Side-chain changes in a minibinder against a DUF721 domain-containing protein

The surface covered by the starting binder lay mainly along one helix of the target, a DUF721 domain-containing protein from Gammaproteobacteria. It ran from a hydrophobic patch of leucine and phenylalanine to a more polar stretch, and took in nearby strand residues. The binder was a helical protein of 87 residues.

Target sequence: MQDKTTTNLTNFKPAGGLGSLFEKAKMHNHLNSLFQKALPSKLNGLTLCLVEEQKVTLLATNASVAFRAEKQRKTLLSIVQQVDGLSHTTSVLIKIEKIK

Starting binder sequence: SNLFEKELERRAEDMLRNNEANIAEKLLELAMEAVGAEKKGDLRRALRRIRRSERSLEKEKMSSESRERALGFVRFLISDVERRLAQ

Backbone model:
Amino acid sequence: MQDKTTTNLTNFKPAGGLGSLFEKAKMHNHLNSLFQKALPSKLNGLTLCLVEEQKVTLLATNASVAFRAEKQRKTLLSIVQQVDGLSHTTSVLIKIEKIK
Amino acid sequence: SNLFEKELERRAEDMLRNNEANIAEKLLELAMEAVGAEKKGDLRRALRRIRRSERSLEKEKMSSESRERALGFVRFLISDVERRLAQ
Repeated sequence: MQDKTTTNLTNFKPAGGLGSLFEKAKMHNHLNSLFQKALPSKLNGLTLCLVEEQKVTLLATNASVAFRAEKQRKTLLSIVQQVDGLSHTTSVLIKIEKIK
Repeated sequence: SNLFEKELERRAEDMLRNNEANIAEKLLELAMEAVGAEKKGDLRRALRRIRRSERSLEKEKMSSESRERALGFVRFLISDVERRLAQ
């Protein structure tokens, strides 16, 4: 078994995988904080779950929150688009949080 | 070594996929401190912080799946730090 890679461009001593993942987690938490500030109280109970290139998945604390959120998808997309760094979002998916 | 760090990365990615970025951020910071520790004094300091995090996670209100992922990460990290301290 070979443990070498012939295409390893990372030999330039990059920030390392742990550092890259740390920054990714920080950015996610920052974006969620901004989303929370923009979220009106009537839509409380949603958090930023997953950020993809043009899609954002929101996590609802329960089915009631999810039901209200589904009725407000255009509003939620607009709110997400107002968040700095998420303006290119074209769709929002709503999922229900698993039991705590 | 590299295999140890790759496993930490895999575990962190799993947390991120499961909407646990807040926990992952904290645990990745602890991991980077421990990985970067050169002296036993620094390593012991890192271990104290990691064990404090372990205790906090045992008390935190979270799903059992989320707790298992986070504690698995922390305990994998503790195992490596303790091995290095024993050398």

All structures were computed rather than measured, as was every verdict on whether a change strengthened, weakened or preserved binding.

From the binder's first helix, L8, E9, E13 and L16 together covered target G17, L18, L21, K24 and A25. From its second helix, L28, E29 and M32 met the patch formed by target L18, L21 and F22, while binder A21, N22 and E25 hydrogen-bonded to target N29. Between these helices, binder N19 rested on target C49 and L59.

1. The mutant carrying E29L and S63E was predicted to be about equivalent to the starting design, and neither change was kept. Leucine at binder position 29 lay against target F22 as glutamate had, while loop residue 63 traded a marginal contact with target I99 for one with K100. A more hydrophobic neighbour for the aromatic ring brought no evident advantage.

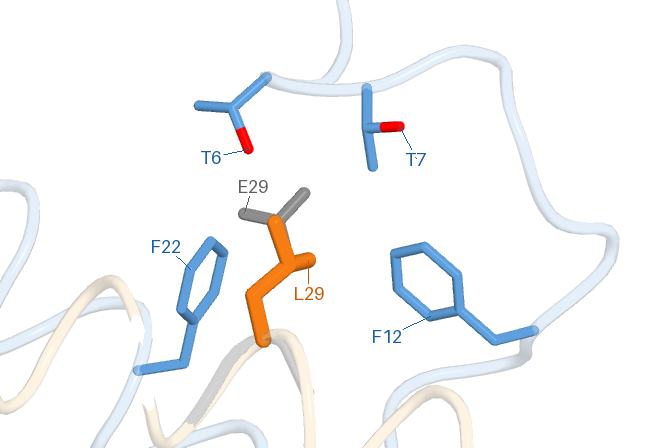
E29L, with the old binder laid onto the new pose, showing the old side chain in gray, the new one in orange and target T6, T7, F12 and F22 in blue. Here and below, any dashes link polar atoms that lie close in one sampled model; the text counts only contacts that most of the models share.

2. E9D with V35I probably impaired binding, according to the prediction. Binder E9 had reached target G17, L18 and L21, but the shorter aspartate missed L18, and binder L16 also lost target K24. Position 35 in the second helix only grazed target L18 with either side chain. Reduced reach at position 9 was a plausible cause, although the two changes were not separated.

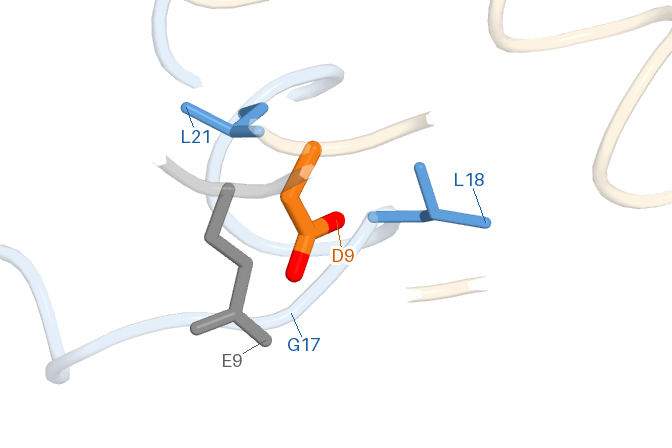
E9D beside target G17, L18 and L21.

3. When E25A and V35M were assessed together, the modelled binder underperformed the best design so far. Binder E25 had lain along target F22 and K26 and hydrogen-bonded to N29, whereas alanine touched only target A25. Binder M35 gained a contact with target L18, which apparently could not compensate for the missing glutamate.

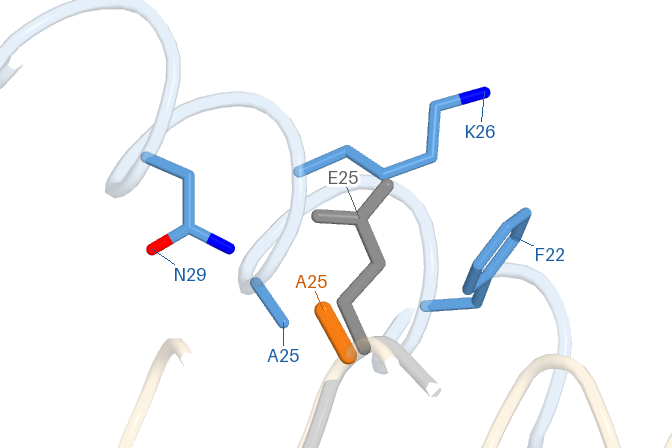
E25A with target F22, A25, K26 and N29.

4. Predicted affinity for the mutant with E25Y and R55K went down. Tyrosine preserved the contacts with target F22 and K26 but not the hydrogen bond to N29, suggesting that bulk was no substitute for that polar interaction. Position 55, in the binder's third helix, had no stable target contact before or after. Elsewhere, binder E9 gained a hydrogen bond to the backbone of target L18, and binder L28 lost contact with that leucine.

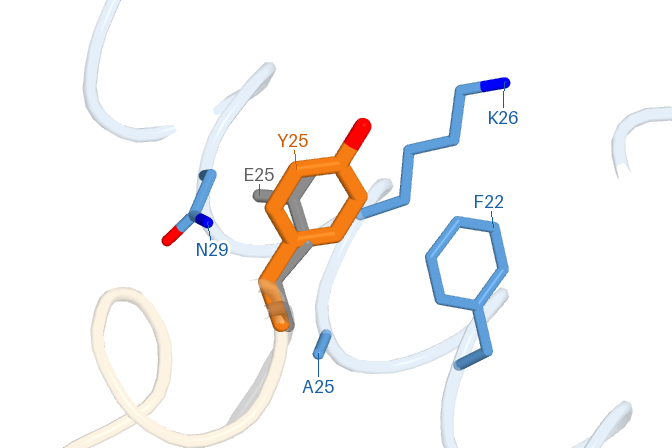
E25Y with target F22, A25, K26 and N29.

5. The computed outcome of E9L with A24R was a large loss of binding. The binder could no longer be placed reliably, so its new contacts were unknown. Leucine removed the carboxylate beside target G17, L18 and L21, and arginine put a long, charged side chain at a second-helix position that had made no stable target contact. Either could have been responsible.

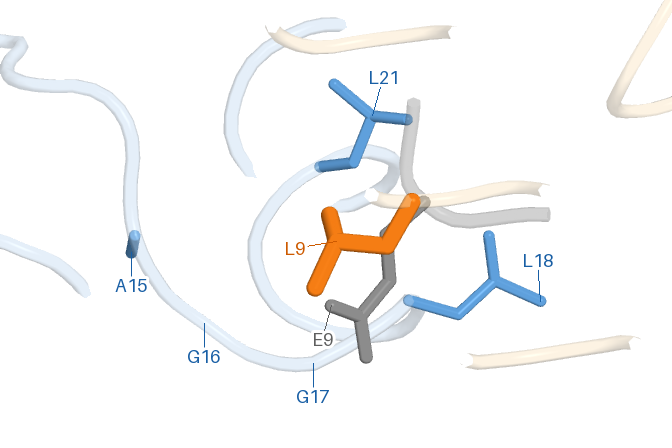
E9L near target G16, G17, L18 and L21.

6. S63E alone was computed to be roughly equivalent to the best design so far and was not retained. The loop residue again brushed target K100 in place of I99, and the added negative charge brought no apparent benefit near that lysine. Binder L28 lost target L18, which suggested that this particular contact was dispensable.

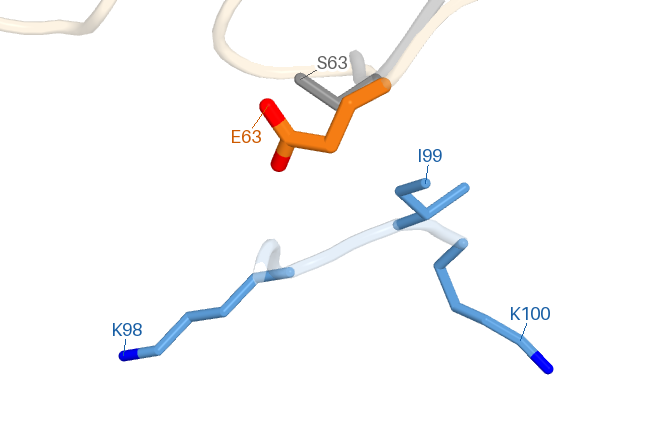
S63E near target K98, I99 and K100.

7. E9K with E29V was predicted to weaken binding. Lysine reversed the charge at binder position 9 and kept target G17 and L21 but lost L18, while valine at position 29 still met target F22. Binder M32 gained target F12, and binder L28 lost target L18. The contacts pointed more toward position 9, although valine's poor fit in helices may have contributed.

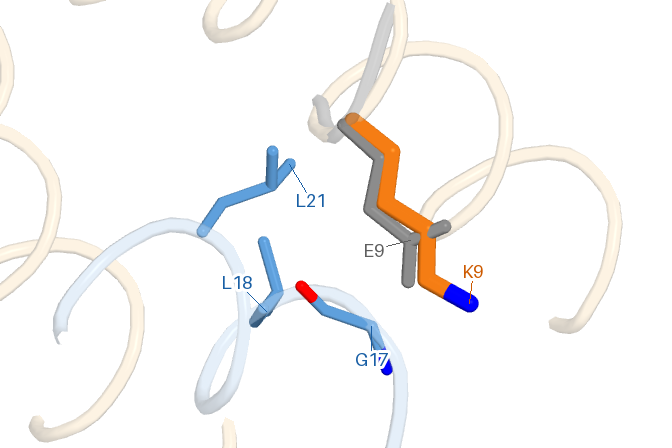
E9K beside target G17, L18 and L21, with the old binder laid onto the new pose.

8. Assessed with E29D alone, the modelled binder performed much like the best design so far, which remained the starting sequence. Aspartate still contacted target F22 despite being one methylene shorter. Together with the earlier leucine mutant, this suggested that binder position 29 had no strict requirement for length or charge.

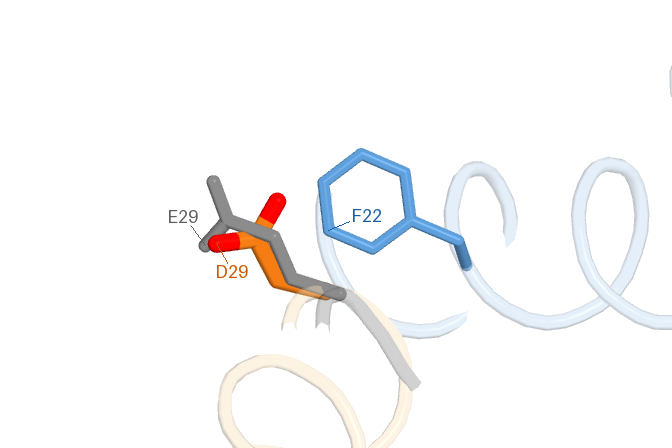
E29D against target F22.

9. Predicted affinity fell for the E9F mutant. Phenylalanine touched target G17 and L21, but neither it nor binder L28 held on to target L18. This single change isolated a preference for glutamate. Target G17 and L18 begin a helix, where exposed backbone amides commonly favor a carboxylate, so a need for both negative charge and sufficient reach would fit the aspartate, leucine, lysine and phenylalanine mutants alike.

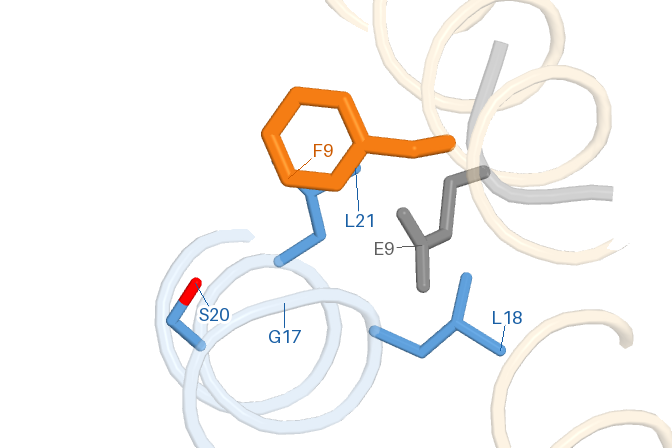
E9F beside target G17, L18, S20 and L21.

10. Combining E9K and L28K resulted in a large predicted loss of binding, and no dependable bound arrangement emerged. Binder L28 had sat against target L18, L21 and F22, where a lysine would probably be costly to bury. That could explain why this pair fared worse than E9K with E29V, but L28K was not examined alone.

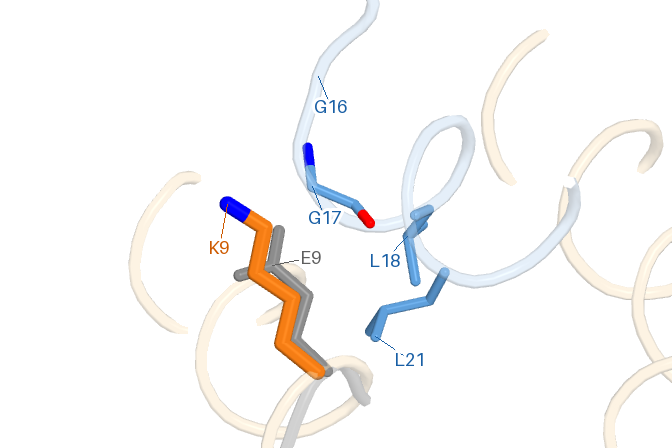
E9K near target G16, G17, L18 and L21, with the mutant laid onto the earlier design's pose.

11. A21P was predicted to bind better than the best design so far. At the start of the binder's second helix, proline kept alanine's contact with target H28 and its backbone hydrogen bond to N29, and also reached target C49. Binder S63 gained target K98, while binder L28 lost target L18. Proline is well tolerated in a helix's first turn, and its ring may have stiffened this corner while bridging the target's helix and strand. The change was carried forward.

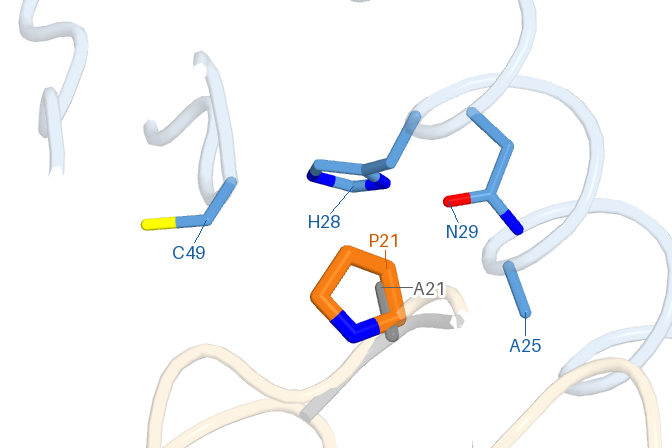
A21P among target A25, H28, N29 and C49, with the old binder laid onto the new pose.

12. I50V with M62E probably improved binding further, by the computed comparison, and both were kept alongside A21P. In a binder loop, M62 had only skimmed target K100, whereas E62 settled against I99. Position 50 in the third helix had no stable target contact in either form. Binder L16 gained target H28, binder R17 met target L50, and binder N18 hydrogen-bonded to target K95. In exchange, binder L8 and E9 lost target L18, and E9 also lost target L21. The benefit may have come from closer seating against the target's strands, but it could not be assigned to either change.

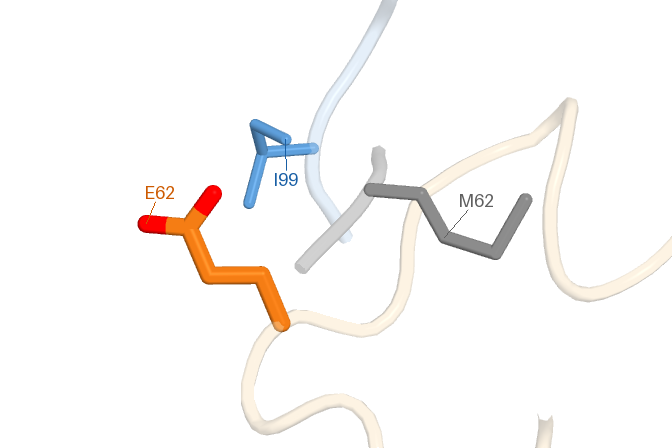
M62E beside target I99, with the old binder laid onto the new pose.

13. With P21A and E29D, the modelled binder fell far short of the best design so far. In that design, binder P21 touched target H28, N29, N32, T47, L48 and C49; alanine managed only H28 and a backbone hydrogen bond to N29. The binder shifted, restoring the earlier contacts of its L8 and E9, but its L16 lost target H28 and its R17 lost both target L50 and a salt bridge to target E52. Since E29D had been neutral in the starting design, removal of the proline was the likelier cause.

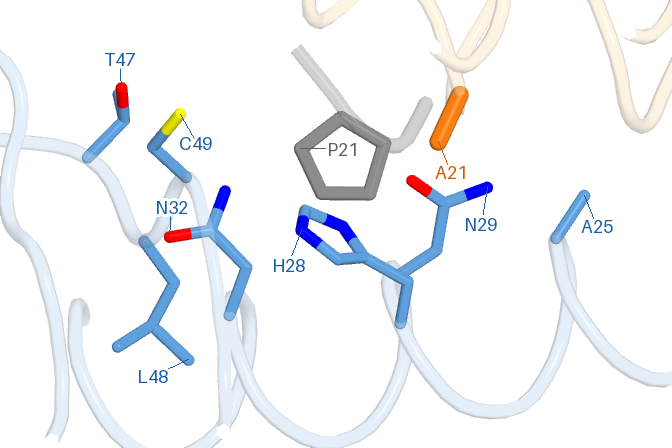
P21A among target H28, N29, N32, T47, L48 and C49.

14. Predicted affinity dropped sharply for the mutant with E25L and G36N, which could not be positioned with confidence. Binder E25 had contacted target F22, A25 and K26 and made a hydrogen bond to N29 that a leucine side chain cannot form. Position 36 in the second helix had made no stable target contact. The result agreed with the alanine and tyrosine mutants at position 25, although G36N might also have disturbed the binder's fold.

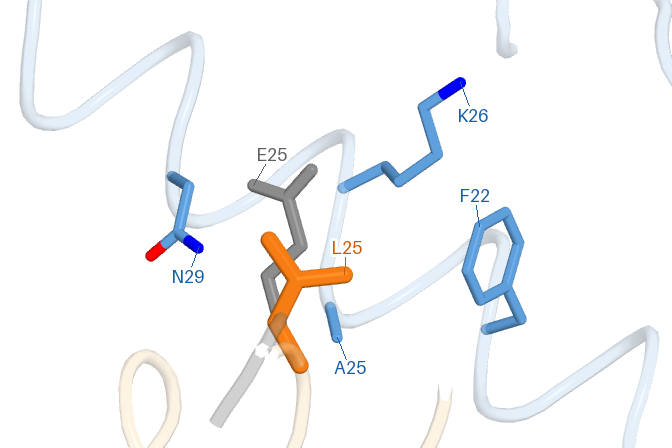
E25L with target F22, A25, K26 and N29.

15. The computed outcome of N22Q with M32Q was no real change in binding, and the pair was not adopted. In the binder's second helix, position 22 remained in marginal contact with target N29, and Q32 covered target L18 and F22 as methionine had. Glutamine's similar length may have preserved that packing despite its polar tip.

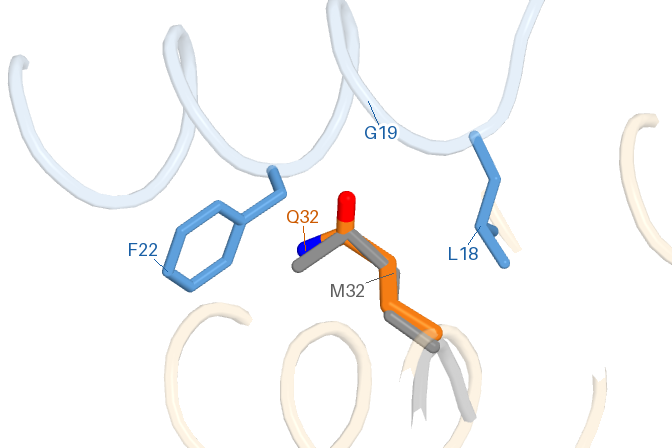
M32Q beside target L18, G19 and F22.

16. The mutant carrying E13F and L16P was predicted to be far worse than the best design so far. Binder E13 had rested on target L21, and binder L16 on target K24, A25 and H28. Neither replacement made a lasting contact, and the binder adopted a different pose. Proline lacks a backbone amide hydrogen and, this far into the first helix, probably disrupted it, though a contribution from E13F could not be excluded.

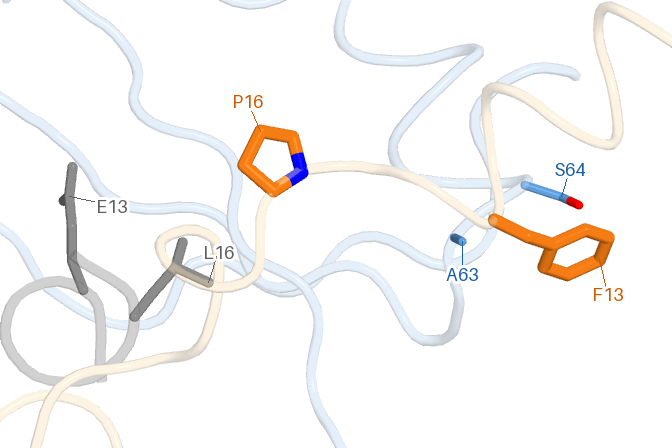
L16P and E13F with target A63 and S64, the old binder laid onto the new pose.

17. E13V with E62G probably made no difference to predicted binding, and neither was kept. Valine maintained the contact with target L21, suggesting that binder position 13 supplied packing more than charge. Glycine gave up the contact with target I99 at no evident cost, so that contact alone seemed unlikely to explain the gain from I50V with M62E.

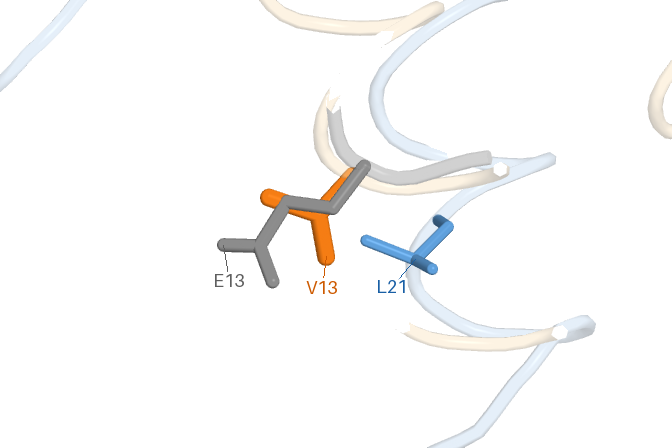
E13V against target L21.

18. When A24G and E29I were assessed, the modelled binder greatly underperformed the best design so far. It took a different pose, in which position 24 lost its faint contact with target A25 and position 29 moved from target F22 to H28, N29 and C49. Glycine and the β-branched isoleucine may have destabilized the second helix. The earlier tolerance at position 29 cast more suspicion on A24G, but the contacts did not settle the cause.

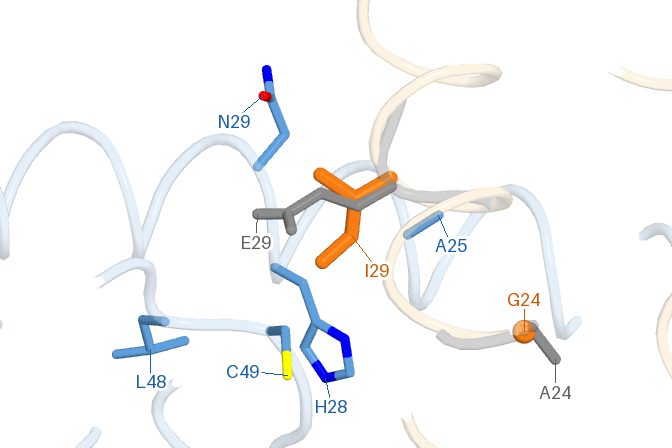
E29I and A24G with target A25, H28, N29, L48 and C49, the old binder laid onto the new pose.

The best design overall was mutant 12, carrying A21P, I50V and M62E. It was predicted to bind far better than the starting design, and its interface was modelled with confidence.

Final binder sequence: SNLFEKELERRAEDMLRNNEPNIAEKLLELAMEAVGAEKKGDLRRALRRVRRSERSLEKEKESSESRERALGFVRFLISDVERRLAQ

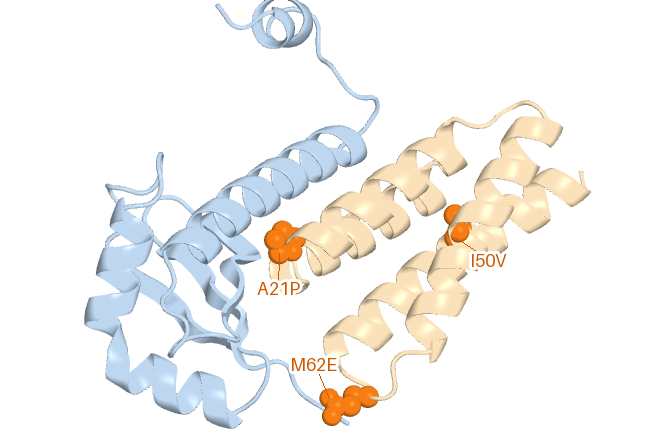
The final complex, with the target in pale blue, the binder in pale orange and the side chains that differ from the start as orange spheres.

The predictions favored a binder that spanned the target's helix and neighbouring strands. The clearest preferences were for proline at binder position 21, fitted between target H28 and C49, and glutamate at position 9, which in the final model hydrogen-bonded to the backbone of target G17. Paired changes also supported glutamate at binder position 25 to bond with target N29, leucine at 28 against target L21 and F22, and a helix-compatible residue such as leucine at 16. Binder R17 and N18 added polar links to target E52 and K95, and binder residues 62 to 66 ran along target E97 to K100, largely through hydrogen bonds involving backbone atoms.

Binder positions 13, 29 and 32 accepted both polar and nonpolar side chains where packing was preserved, and extra hydrophobicity there brought no evident gain. The predictions disfavored mutants that replaced binder E9, P21 or E25, put a charge at position 28 against the hydrophobic patch, exchanged A24 for arginine or glycine, or placed proline within the first helix.